The target is a bacterial DUF2835 family protein.

Target sequence: MKQFTFRLSLSHDEVMLMYQGHAKRLVVRSEQGLTLELGIEKIRPFVAISGVHGYFRLKTQDDYRFISLERIN

Starting nanobody, numbered sequentially along the chain: EVQLVESGGGLVQPGGSLRLSCAASGFTISSYAMSWVRQAPGKGLEWIGRISKSGSTTYNPSLKSLVTISRDNSKNTLYLQMNSLRAEDTATYYCARNSESGTIMFYWGQGTTVTVSS

This is the structural model for those sequences.
């Protein structure tokens, strides 16, 4: 199992653009140095009125298959 | 509508140099941080570097000596200069506009393919 941490900050308008299909790729650099692409559906539970904001931990299998995404701050 | 169109890819010999272009439309390129990312066949994404709104550049340490990011605001165009190319630099190269906060690579071009082969 692998873990990656990163800060994620999208405004409300940026989140709406993702749902409208205008921006389909959400890519971050993790603190561990790996460049990660997140499926838009993975951030849906974290959408608030101000957008998506926080410090996150992604857990994956050793082959990078998704296990969980959790907001840790 | 935001658009990014990469160009300048092609076949190049090992040791050669190539400059990629990213023509931006629907926004002013100096108003956002911009990034270059590449993906070799069958591999994950590899971040190359970023240019800030002010023009400051930051690079992937493993590529820093081989690449230079620049922009021409009058042409609304981002550039990636690559030198001393090797077979492992064969990839599709993408430009991306970062999110307003700068934390995410959010709008992407279609990519341009560079093949390094003798």
């Amino acid at each position: 199992m692998k873990q990656f941490t990163f800060r994620l900050s999208l405004s409300h308008d940026e989140v709406m653009l993702m749902y409208q299909g205008h921006a389909k790729r959400l890519v971050v650099r993790s603190e561990q140095g790996l460049t990660l692409e997140l499926g838009i559906e993975k951030i849906r539970p974290f959408v608030a009125i101000s957008g998506v904001h926080g410090y996150f931990r992604l857990k994956t299998q050793d082959d990078y298959r998704f296990i969980s995404l959790e907001r840790i701050n | 509508e935001v658009q990014l169109v990469e160009s300048g890819g092609g076949l190049v010999q090992p040791g050669g140099s190539l400059r990629l272009s990213c023509a931006a439309s629907g926004f002013t390129i100096s108003s956002y941080a911009m990034s270059w990312v590449r993906q070799a066949p069958g591999k994950g994404l590899e971040w190359i570097g970023r240019i800030s709104k002010s023009g400051s550049t930051t690079y992937n340490p493993s590529l820093k000596s081989l690449v230079t990011i620049s922009r021409d605001n009058s042409k609304n165009t981002l550039y990636l200069q690559m030198n001393s190319l090797r077979a492992e630099d064969t990839a599709t190269y993408y430009c991306a506009r970062n999110s307003e906060s700068g934390t995410i690579m959010f709008y992407w071009g279609q990519g341009t393919t560079v093949t390094v082969s003798s």

All structures and effects described here are computed predictions, assessed at the binding interface, rather than measurements.

The first round makes the binder mutation F106->V in CDR3, where the phenylalanine rests against target residues L10, E14, M18 and A23. The variant is expected to be a weaker binder, so the starting design remains the parent sequence, which changes only when a variant outranks it. No reliable binding mode emerges, perhaps because valine is too short to fill this largely nonpolar patch.

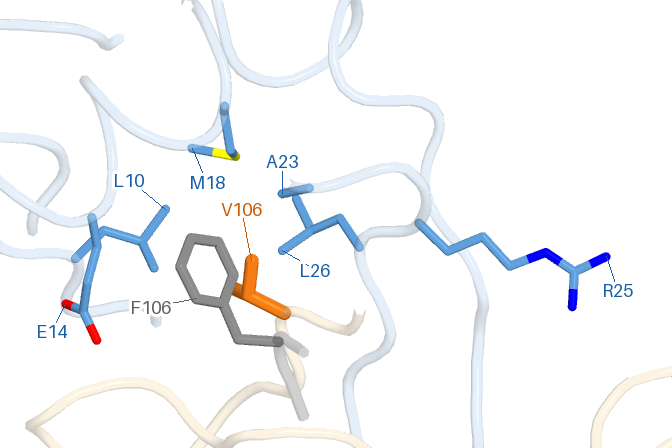
F106->V, with the old side chain in gray, the new one in orange and target residues, including L10, E14, M18 and A23, in blue. Each close-up shows one of several predicted models, with close polar atoms joined by dashes; the text follows the consensus of the predictions, so the two can differ.

In round two, E100->T replaces a CDR3 glutamate that hydrogen bonds through its backbone to target E14 while bringing two negative charges together. The predicted effect is neutral, and the mutation is not retained. Threonine keeps the backbone bond, removes the like charge and adds a hydrogen bond to E14, so the contacts do not explain the absence of a gain.

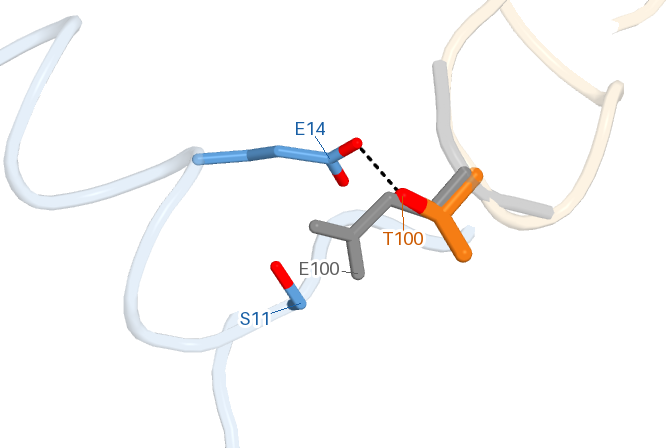
E100->T beside target S11 and E14.

Round three combines S101->N and M105->L in CDR3. The serine hydrogen bonds to the backbone of target S9, while the methionine touches target V27 and pairs with it backbone to backbone. The variant comes out far behind in the prediction. It cannot be placed with confidence, and either mutation might have disturbed the loop's alignment with these target strands.

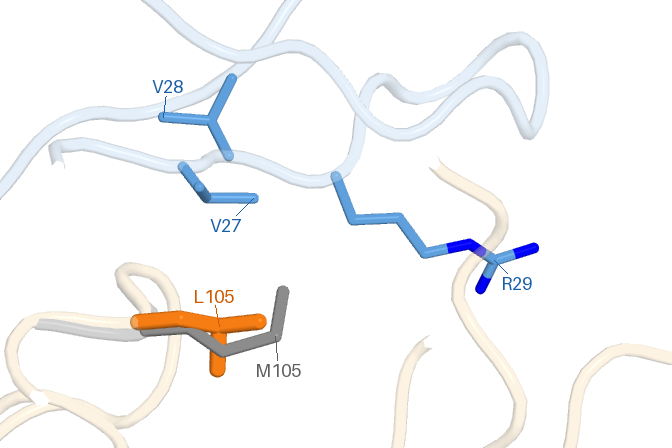
M105->L beside target V27, V28 and R29.

Round four pairs T58->E, at a CDR2 position with no consistent target contact, with F106->L, at the patch formed by target L10, E14, M18 and A23. The result is superior by the score and becomes the parent sequence. E58 forms a salt bridge with target R29 and L106 covers L10, E14 and M18, although binder T103 loses its hydrogen bond to target S9. Charge pairing and an aliphatic fit may both help, but neither is tested alone.

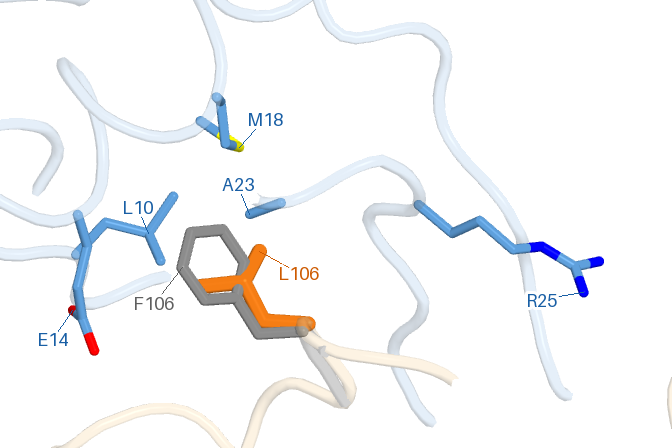
F106->L among target L10, E14, M18 and A23.

In round five, L106->E changes the leucine now lying against target L10, E14 and M18. The predicted effect is strongly negative. No dependable complex is obtained, plausibly because a carboxylate is costly to bury among nonpolar groups and next to E14.

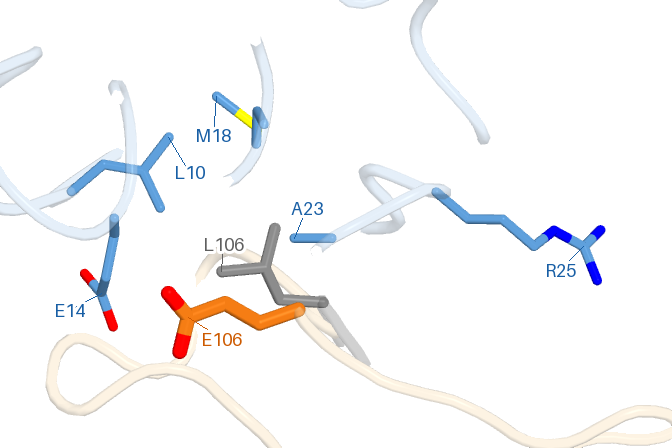
L106->E, overlaid on the parent's pose, near target L10, E14 and M18.

Round six applies L106->Y to the same leucine and its contacts. This variant is expected to be a much weaker binder. Tyrosine keeps those contacts, reaches target A23 and hydrogen bonds to E14, while binder M105 loses touch with target V28. The bulky polar ring may shift the loop, though the contacts hardly account for so large a loss.

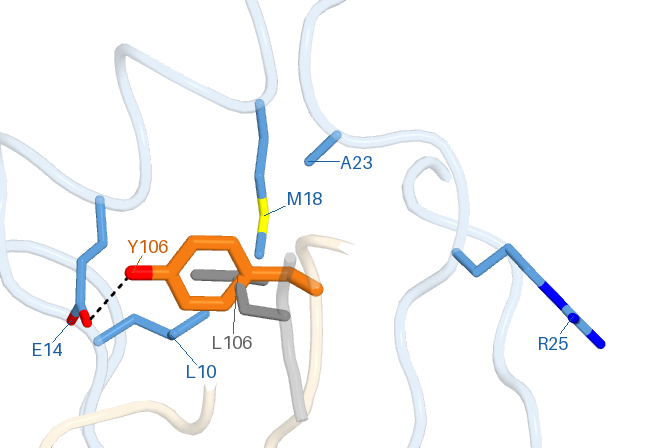
L106->Y among target L10, E14, M18 and A23.

Round seven introduces S99->F at a CDR3 serine that only grazes target S9, L10 and E14. The variant is far inferior by the score. Its placement is uncertain, which suggests that there is little room here for a large ring.

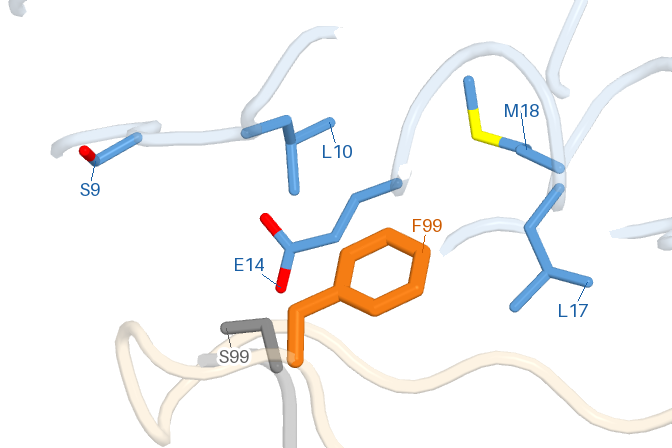
S99->F near target S9, L10 and E14.

In round eight, Y107->M replaces a CDR3 tyrosine that leans on target A23. The variant comes out ahead in the prediction and is carried forward. Methionine touches both H22 and A23, possibly because a flexible chain follows this target loop more closely than a rigid ring.

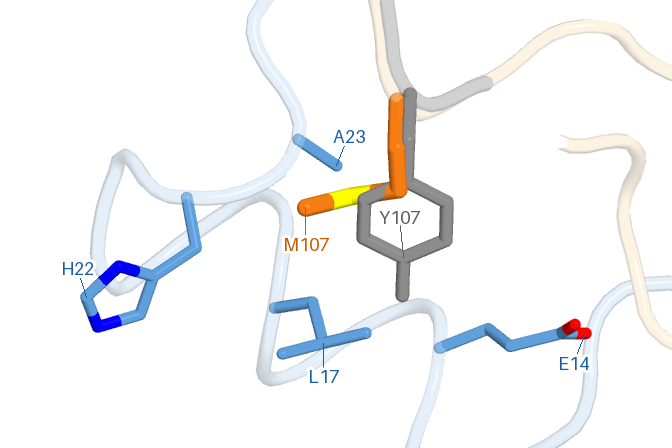
Y107->M beside target H22 and A23.

Round nine makes I104->V, where the CDR3 isoleucine meets target L8, L10, L26 and V28. The predicted effect is positive, and the mutation joins the parent sequence. Valine gives up V28 but keeps the leucines. Nearby, binder S101 gains contact with target S9, while binder T103 reaches target R7 and recovers its hydrogen bond to the S9 backbone. The smaller side chain probably lets the loop settle against that strand.

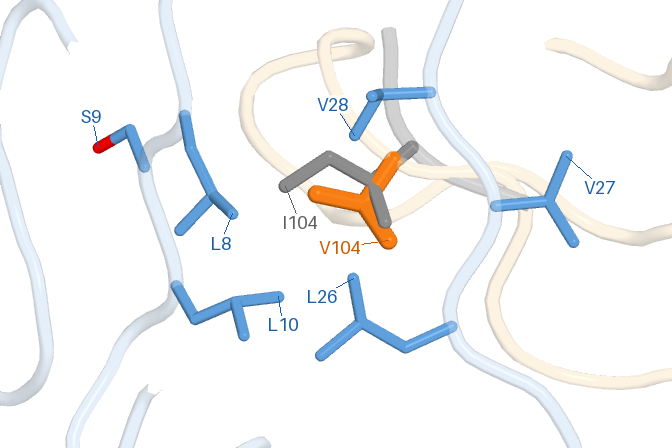
I104->V among target L8, L10, L26 and V28.

Round ten combines L106->W and M107->T. In the current parent sequence, the leucine contacts target L10, E14, M18 and A23, and the methionine contacts H22 and A23. The pair falls far behind in the prediction. Tryptophan trades target L10 for L17 and L26, and threonine makes no lasting contact. Binder M105 and W108 lose target V28 and R25, respectively, while binder L45 picks up target E37. The interface appears to shift, but either mutation could be responsible.

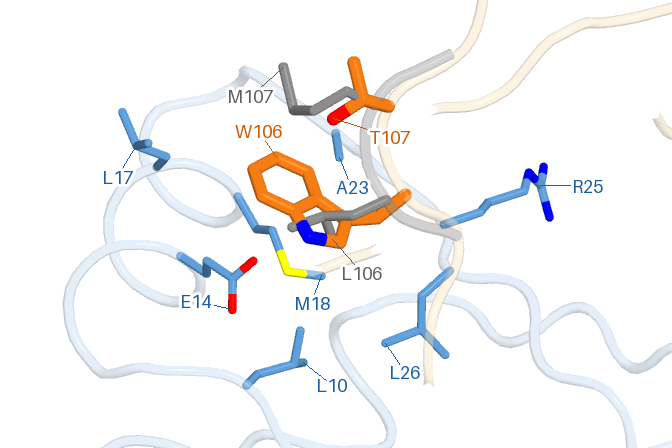
L106->W and M107->T near target L10, L17, M18, A23 and L26.

Round eleven tests L106->M against the same target patch of L10, E14, M18 and A23. The variant is inferior by the score. Methionine gains target L26 but loses M18, suggesting that an unbranched chain fills the site less well despite its similar hydrophobicity.

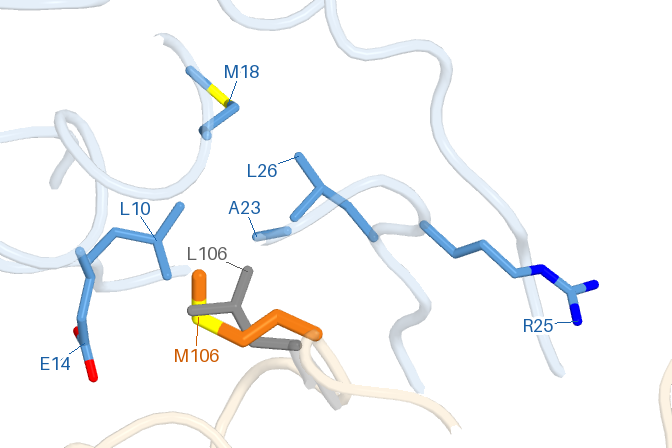
L106->M among target L10, E14, M18, A23 and L26.

In round twelve, M105->V alters the residue that pairs with the backbone of target V27 and lies along V27, V28 and R29. A much weaker binder is expected. No well-defined binding mode remains, perhaps because a short, beta-branched side chain cannot stretch along the strand as methionine does.

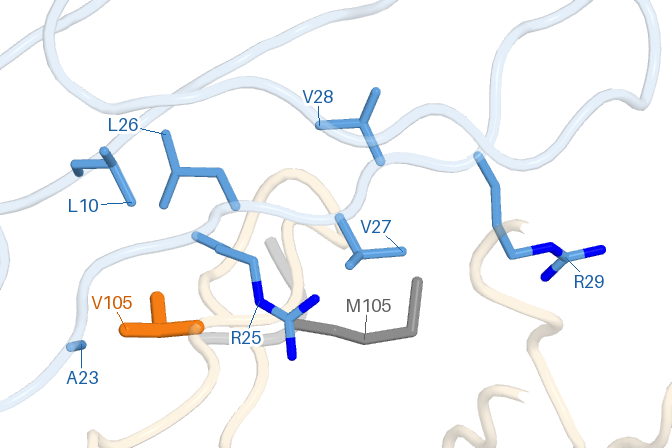
M105->V beside target V27, V28 and R29.

Round thirteen joins E100->Q, at the glutamate facing target E14, with M107->Y, at the methionine against target H22 and A23. The predicted effect is negative. Glutamine keeps the backbone hydrogen bond without the like charge, and tyrosine touches both loop residues, but binder L106 loses target L10. Given rounds two and eight, tyrosine is the likelier cause, although this variant does not isolate it.

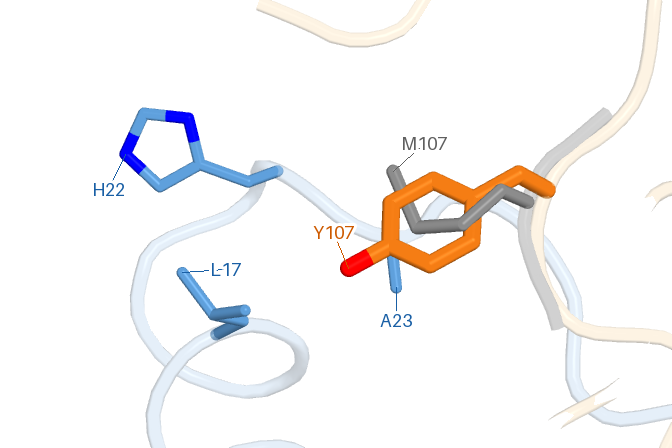
M107->Y near target L17, H22 and A23.

Round fourteen makes L106->I, exchanging the leucine on target L10, E14, M18 and A23 for its isomer. The variant comes out behind in the prediction. Isoleucine retains only L10 and E14, and contact with target V28 passes from binder M105 to V104. Branching close to the backbone seems to restrict its reach, as may also hold for valine at this position.

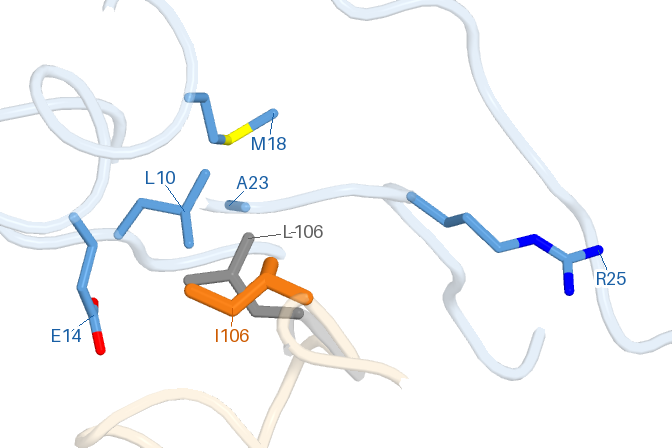
L106->I among target L10, E14, M18 and A23.

In round fifteen, L106->H replaces that leucine within the same patch. The variant is markedly inferior by the score. The prediction settles on no clear arrangement, probably because a polar ring is poorly suited to the surface around target L10 and M18.

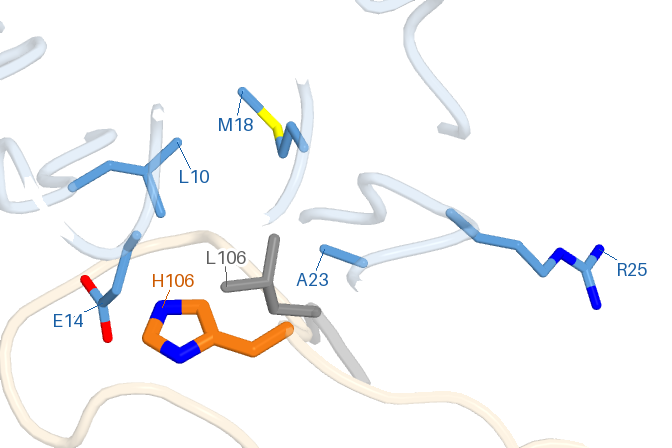
L106->H, overlaid on the parent's pose, near target L10, E14, M18 and A23.

Round sixteen combines T103->R and L106->G. The CDR3 threonine touches target R7 and L8 and hydrogen bonds to the S9 backbone, while the leucine covers L10, E14, M18 and A23. The predicted effect is large and negative, and no trustworthy complex results. Glycine would leave the patch empty and arginine may repel target R7, but their effects cannot be separated.

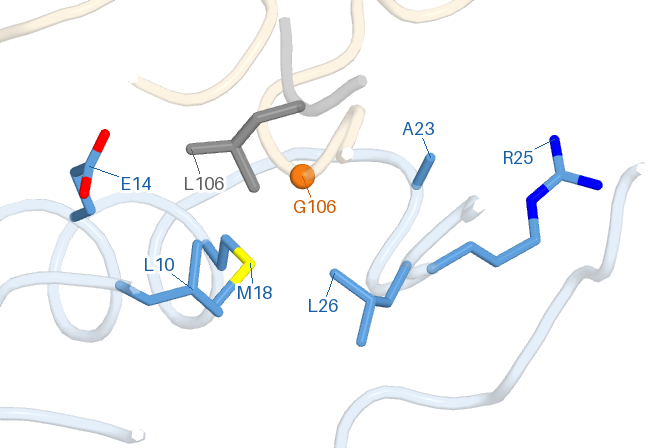
L106->G among target L10, E14, M18 and A23.

The highest-ranked variant is that of round nine, carrying T58->E, I104->V, F106->L and Y107->M. Its interface is predicted with confidence, and it is expected to be a much stronger binder than the starting design.

Final sequence: EVQLVESGGGLVQPGGSLRLSCAASGFTISSYAMSWVRQAPGKGLEWIGRISKSGSTEYNPSLKSLVTISRDNSKNTLYLQMNSLRAEDTATYYCARNSESGTVMLMWGQGTTVTVSS

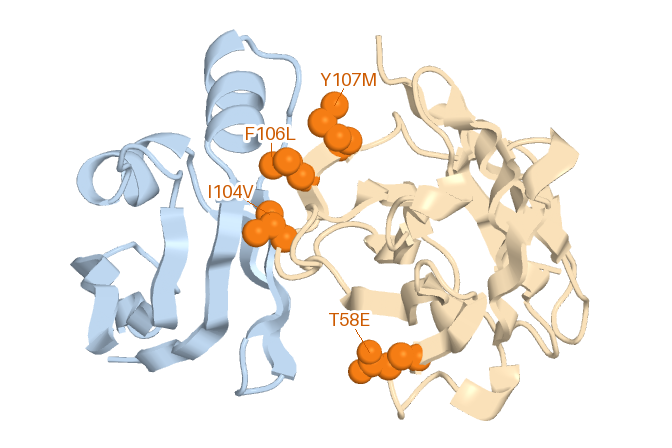
The final complex, with the target in pale blue, the binder in pale orange and the side chains that differ from the start as orange spheres.

The predictions favor a binder whose CDR3 presents a closely fitted run of nonaromatic, hydrophobic side chains. They prefer valine at 104 against target L8, L10 and L26, methionine at 105 along V27 to R29, leucine at 106 over L10, E14, M18 and A23, and methionine at 107 beside H22 and A23. Around this core, the small polar S101 and T103 of the binder hydrogen bond to the backbone of target S9, and framework L45, W47 and W108 add packing. An acidic residue at binder position 58 complements target R29, though its benefit is seen only together with L106.

The predictions disfavor a bulky ring at binder position 99, valine at 105, tyrosine at 107, and replacing L106 with a charged residue, a polar ring, or a beta-branched or unbranched chain. Removing the like charge at 100 brings no predicted gain, so side-chain size and shape appear to matter more in this loop than added polar contacts with target E14.